Designing a minibinder against a group 1 truncated hemoglobin

The surface covered by the binder is a stretch of mostly hydrophobic helix faces, bordered by loops and charged side chains, on a group 1 truncated hemoglobin from Streptosporangiaceae. The binder has 64 residues and three helices. All structures and binding changes described here are computed, and none is measured at the bench.

Target sequence: MITSPSYYDQIGGAPVVRDVVEHFYERVLGDDDLKPYFTGIDMPRLKRHMVMLLCSVLGGPETYEGRDLGEAHAGMGITSQHYDKVGEHLFAVLKAGGVGEDILRDVGLVLAKVKSSIVADPAETAD

Starting binder: QSPRELERTLRREFPEFGEDFWRRMESEMRQLLAVTGNPPVASFEFLFLFILRRIRRRERRRRQ

A model of the two together, with the target as the first chain:
Amino acid sequence: MITSPSYYDQIGGAPVVRDVVEHFYERVLGDDDLKPYFTGIDMPRLKRHMVMLLCSVLGGPETYEGRDLGEAHAGMGITSQHYDKVGEHLFAVLKAGGVGEDILRDVGLVLAKVKSSIVADPAETAD
Amino acid sequence: QSPRELERTLRREFPEFGEDFWRRMESEMRQLLAVTGNPPVASFEFLFLFILRRIRRRERRRRQ
Repeated sequence: MITSPSYYDQIGGAPVVRDVVEHFYERVLGDDDLKPYFTGIDMPRLKRHMVMLLCSVLGGPETYEGRDLGEAHAGMGITSQHYDKVGEHLFAVLKAGGVGEDILRDVGLVLAKVKSSIVADPAETAD
Repeated sequence: QSPRELERTLRREFPEFGEDFWRRMESEMRQLLAVTGNPPVASFEFLFLFILRRIRRRERRRRQ
């Protein structure tokens, strides 16, 4: 018997995590502005890996880290506009999952605080 | 816009997390870079993981 239920258990475990991951990527890959960022990525592999990581993050079973399969390649930078669209898709998925407005506002603050660490050179946003 | 810059910002803005947390986060970023081969994608996927940890923490306090 678990001494206390994890957040993972409380939300329904792996099936719920798989559903969230699937809905998030469905929204992102269906967005013509965001889809190009995922060109060349093995999406089934990414989705499986994200399910594994999210289960662990939420208090589910620990998973073995996969080996490093290679070095990161230079990719195109994400623009400020496209970053904001990713945030919108994340909000939609979290809201559908029952996350309350106070927590969604906290998510927005996190996204705003770290935006400059992720978004490419401001010169790209001038276009 | 480097993974190290993102981690540094998160450490500064959210000091309630300890070194074991950040060691795990570094491992997760390396995994995402390996799977995607794309630093911007890996960075916002990593941010997704961080956000869910914050939600988990807030929900634990609320249900106490």

Every mutation is in the binder, and each mutant is compared with the current lead, initially the starting design.

1. The first mutant is Q1L/R53M. Binder Q1 makes a backbone hydrogen bond with target S117, and R53, in helix 3, lies against target V57. We would expect binding to be weaker than the current lead's. The mutant has no reliable pose, so neither mutation can be singled out, and both are dropped.

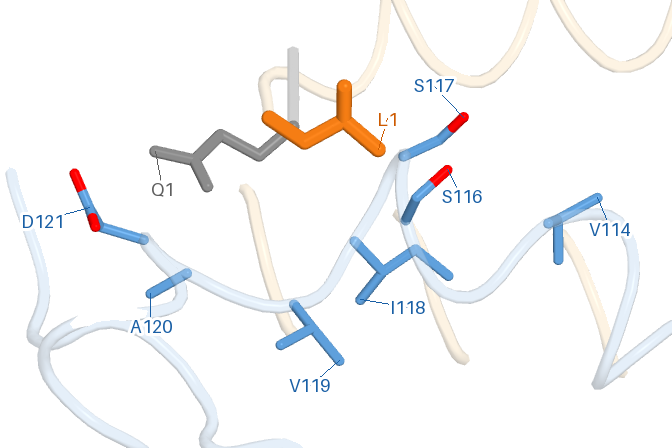
Q1L laid onto the starting pose near target S117 and I118, with the old side chain gray, the new one orange and target residues blue. Throughout, dashed lines are the polar contacts of just the one model drawn; the text follows the consensus of the predictions, so the two can differ.

2. L47E changes a helix 3 leucine that rests on target L111 and V114. Affinity is estimated to be lower, and no dependable pose emerges. A carboxylate among hydrocarbon side chains probably gives up its water without gaining a partner. L47 stays.

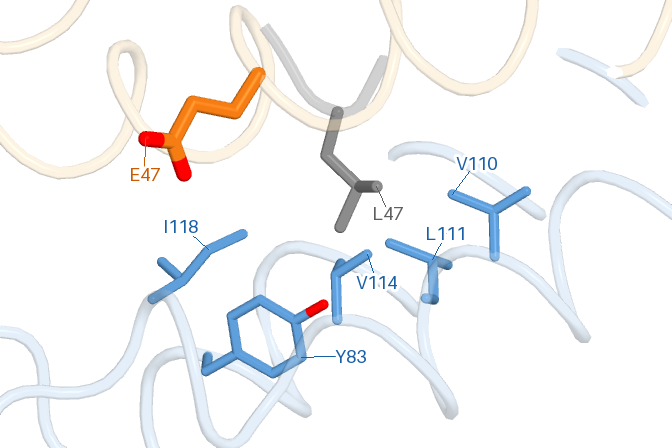
L47E with target Y83, L111 and V114.

3. In L6M/L52F/R58H, binder L6 starts against target V114, S117 and I118, L52 against target L54 and L58, and R58 in a salt bridge with target D102. The mutant is predicted to bind about as well as the current lead. F52 adds target V20 and L94, but M6 keeps only I118, and H58 trades the salt bridge for contact with target I103 and D106. Gains and losses may cancel, and none of the three is kept.

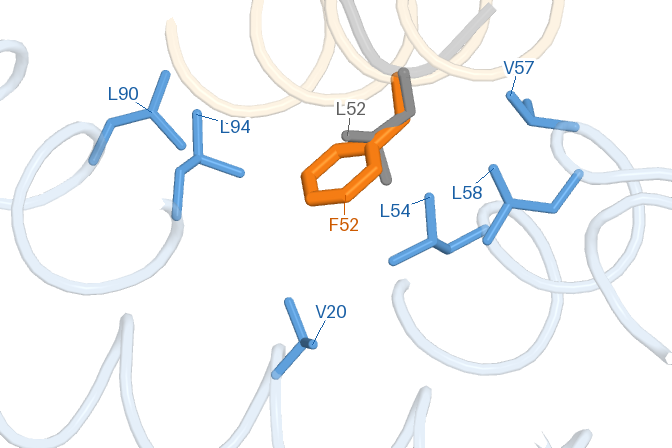
L52F with target V20, L54, L58 and L94.

4. E28D shortens a helix 2 side chain that only grazes target L53 and V57. The prediction is no real change in binding. Aspartate is just as marginal a contact, suggesting that neither acid offers much to this nonpolar pair. E28 remains.

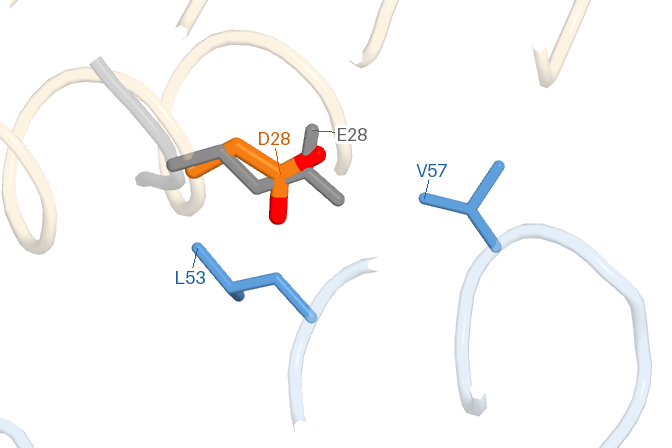
E28D with target L53 and V57.

5. P40A replaces a proline near the start of helix 3 that brushes target M76, G77 and I78. Interaction with the target is predicted to be favored. A40 settles against target G77 and I78, perhaps because removing the ring lets the helix approach this loop more closely. This mutant becomes the current lead.

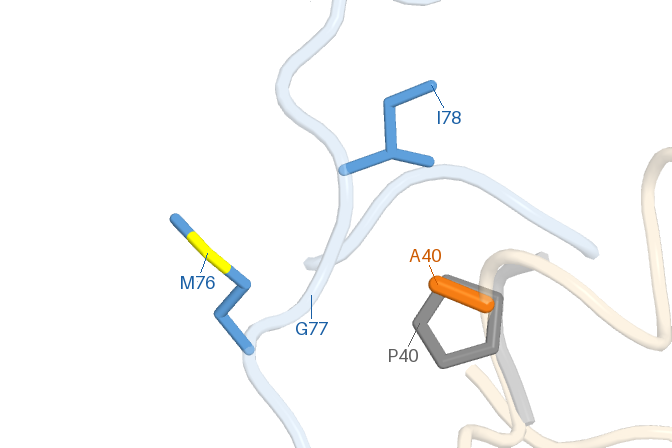
P40A with target M76, G77 and I78.

6. F48N removes a helix 3 ring seated among target F24, M50, L54 and L90. We would expect binding on par with the current lead's. N48 scarcely reaches target F24 and L90, and binder A40 loses target I78. The contacts do not explain why so much packing can go at no evident cost. F48 is retained.

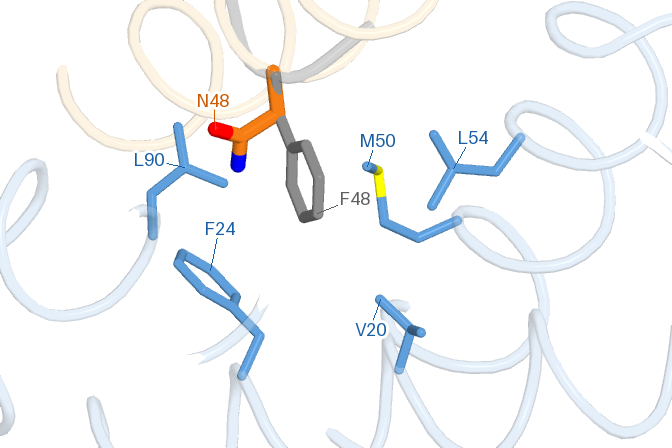
F48N with target F24, M50, L54 and L90.

7. L52A trims the leucine that touches target L54 and L58. Affinity is estimated to be higher. A52 touches only target L58, and binder N38 loses its hydrogen bond to the backbone of target Y37. A small residue may let helix 3 seat more comfortably, although the contacts do not show this and the earlier mutant containing F52 held level. L52A is carried forward.

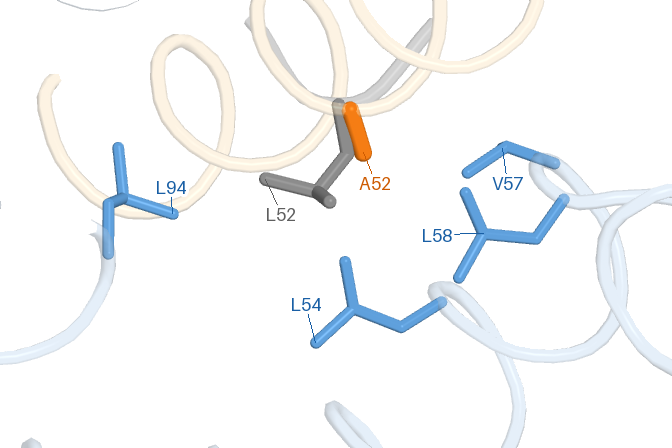
L52A with target L54 and L58.

8. V41I enlarges a helix 3 valine lying against target Y37, F38 and I41. The mutant is predicted to bind about the same. Isoleucine keeps the two aromatic contacts but loses target I41, while binder F44 picks up target L90 and L111. The extra carbon seems merely to redistribute the packing, and valine stays.

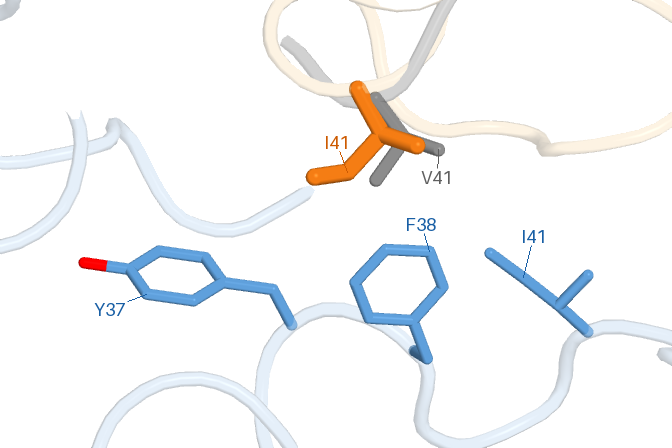
V41I with target Y37, F38 and I41.

9. Q1P/E45D alters binder Q1, with its backbone bond to target S117, and E45, which hydrogen bonds to target Y25 and touches M50. The prediction is enhanced binding. D45 preserves both contacts. P1 lies along target S117 to A120 and makes a backbone bond with target M76, while binder S2 and P3 gain contacts with target A72, H73 and M76. A better anchored N-terminus is a plausible cause, but the mutations are not tested separately. Both enter the current lead.

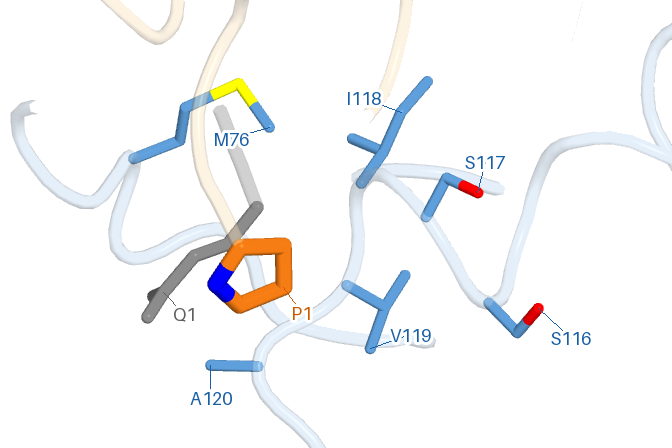
Q1P with target M76 and S117 to A120.

10. Q31E puts a charge on a helix 2 glutamine that hydrogen bonds to target H49 and touches target E65. Interaction is predicted to be disfavored. E31 holds the H49 bond but leaves E65, plausibly through repulsion between the acids, and several of the binder's N-terminal contacts disappear. Q31 is kept.

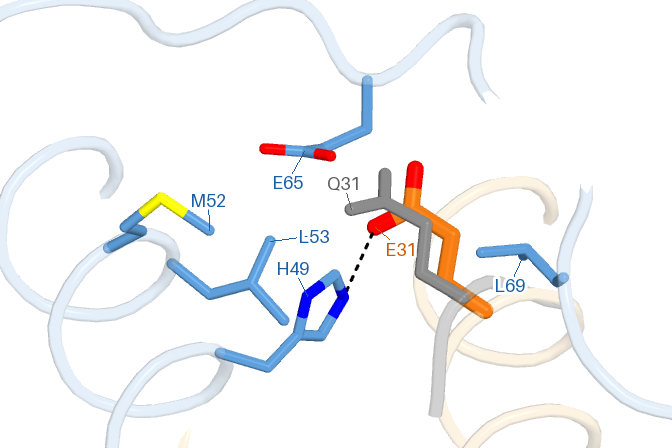
Q31E with target H49 and E65.

11. The next mutant is P1Q/S27R/D45H/R53E. Binder P1 holds target M76 and S117 to A120, S27 has no consistent partner, D45 bonds to target Y25, and R53 touches target V57. We would expect much weaker binding. R27 gains a salt bridge with target E65, H45 keeps the Y25 bond while also meeting target F38 and L46, and E53 still touches V57. However, Q1 makes only a backbone bond with target S117, and binder S2 and P3 lose their contacts. That release, or crowding at position 45, may be responsible. All four are discarded.

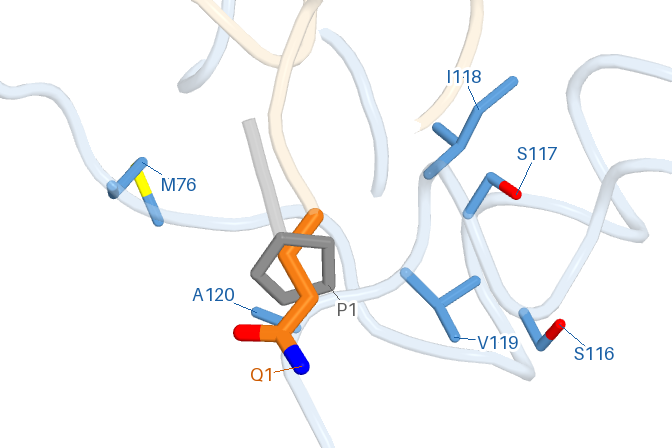
P1Q with target M76 and S117 to A120.

12. P1F/N38F replaces the same proline and a loop asparagine that, in the current lead, bonds to the backbone of target Y37. Affinity is estimated to be far lower. Without a trustworthy pose, the cause is uncertain, though phenylalanine has neither proline's backbone restraint nor asparagine's hydrogen-bonding amide. Neither mutation is kept.

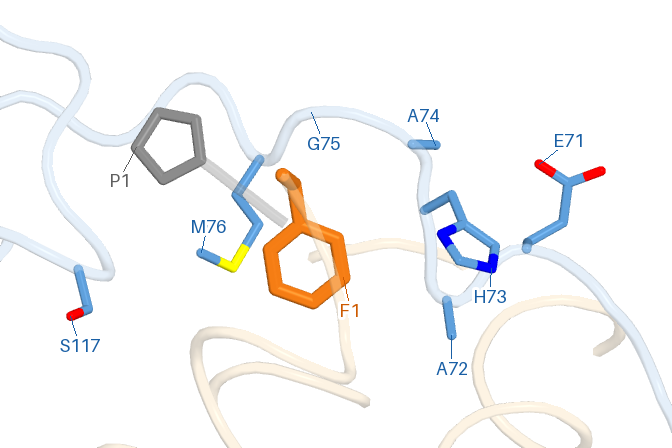
P1F laid onto the current lead's pose, with target A72 to M76 and S117.

13. D45W changes only the aspartate beside target Y25 and M50. The mutant is predicted to bind far worse. W45 still bonds to target Y25 and adds F24, but binder P1, S2 and R4 lose contacts with target M76, H73 and A72. The large ring may shift the binder enough to loosen its N-terminus, which would also fit the mutant containing H45. D45 stays.

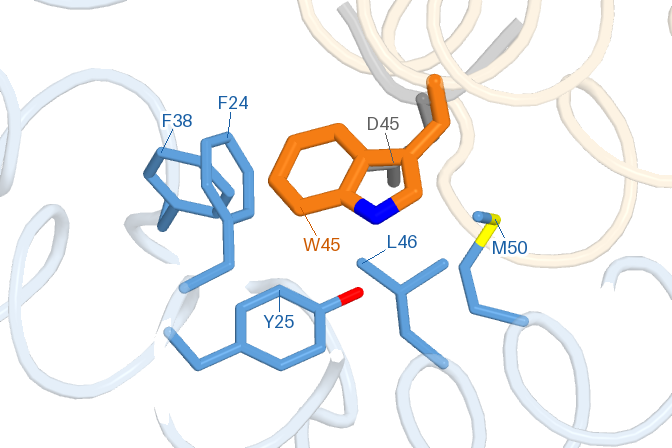
D45W with target F24, Y25 and M50.

14. In S2T/L6F/E13Q/R63Q, binder S2 starts against target H73 and L6 against target V114 and I118, while E13 skims target K113 and R63 bonds to target Q10. The prediction is enhanced binding. T2 adds target A74, and F6 spans target M76, S117 and I118. Q13 forms backbone-involving hydrogen bonds with target K113, and Q63 preserves the Q10 bond. Closer packing around helix 1 may explain the gain, which belongs to the set as a whole. All four join the current lead.

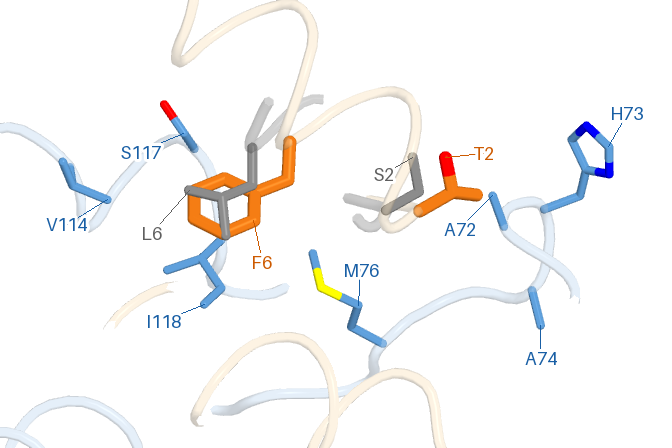
S2T and L6F with target H73, A74, M76, S117 and I118.

15. T2F/R24Q changes binder T2, which rests on target H73 and A74, and R24, which has only glancing contact with target S56. Interaction is predicted to be disfavored. F2 moves to target M76 and bonds to the backbone of A72, binder P1 loses target M76 and I118, and Q24 finds no lasting partner. The ring may displace P1, though R24Q could contribute. Both are dropped.

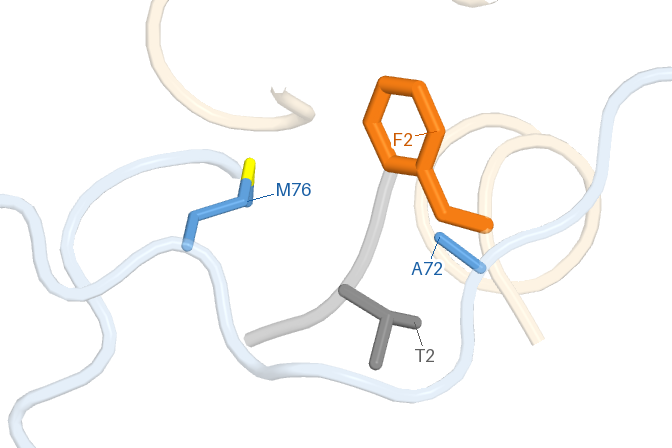
T2F with target A72 and M76, the old binder laid onto the new pose.

16. In E28Y/I51V/R60E, binder E28 starts at the edge of target L53 and V57, I51 sits against target L90, V107, V110 and L111, and R60 has no regular contact. We would expect stronger binding than the current lead's. Y28 covers target L53 and V57 and hydrogen bonds to S56. V51 keeps target L90 and V107, and E60 just reaches target Y7. Tyrosine seems to suit a nonpolar patch with a polar edge, but its share is not isolated. All three are kept.

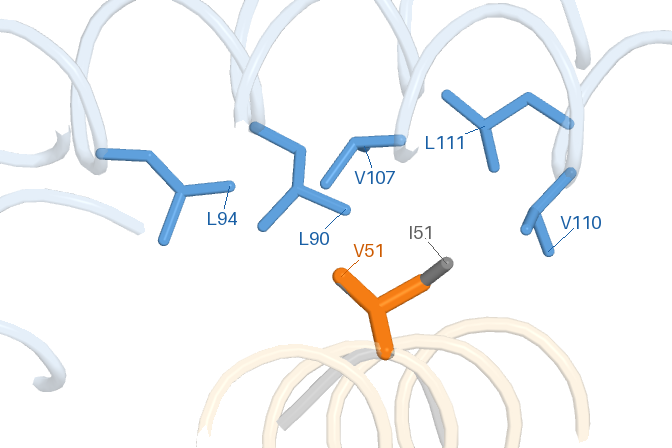
I51V with target L90, V107, V110 and L111.

This last mutant is the best design overall, with a confidently modeled interface and predicted binding far better than the starting design's.

Final binder: PTPREFERTLRRQFPEFGEDFWRRMESYMRQLLAVTGNPAVASFDFLFLFVARRIRRREERRQQ

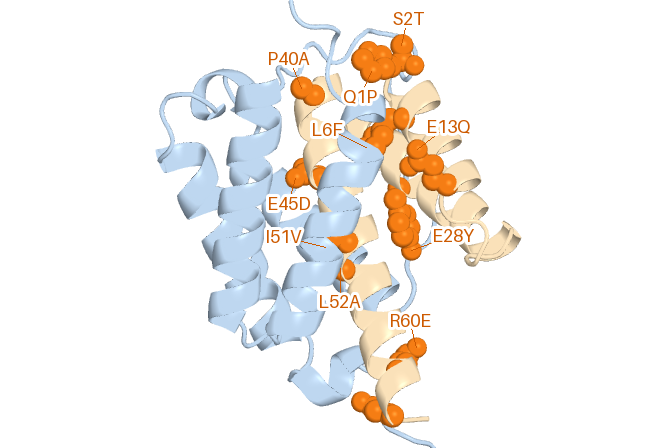
The final complex, with the target pale blue, the binder pale orange and side chains that differ from the start as orange spheres.

The predictions favor a largely nonpolar helix 3 against this target's hydrophobic surface. Binder position 47 suits leucine, position 41 accepts valine or isoleucine, and positions 40 and 52 do better with alanine. F48 packs extensively, yet asparagine is tolerated there. Position 45 suits a compact hydrogen-bond partner for target Y25, such as aspartate, and position 31 a neutral amide between target H49 and E65. At the rim, binder R54 and R58 pair with target D106 and D102.

As parts of combined mutants, the predictions also favor P1, T2 and F6 against the target's A72 to M76 loop and its S117 to V119 stretch, and Y28 over target L53 and V57. They argue against glutamate at binder positions 31 and 47, tryptophan at 45 and, less certainly, phenylalanine at 1, 2 or 38. Added bulk is no sure route to better predicted binding, especially when it costs the N-terminus its hold.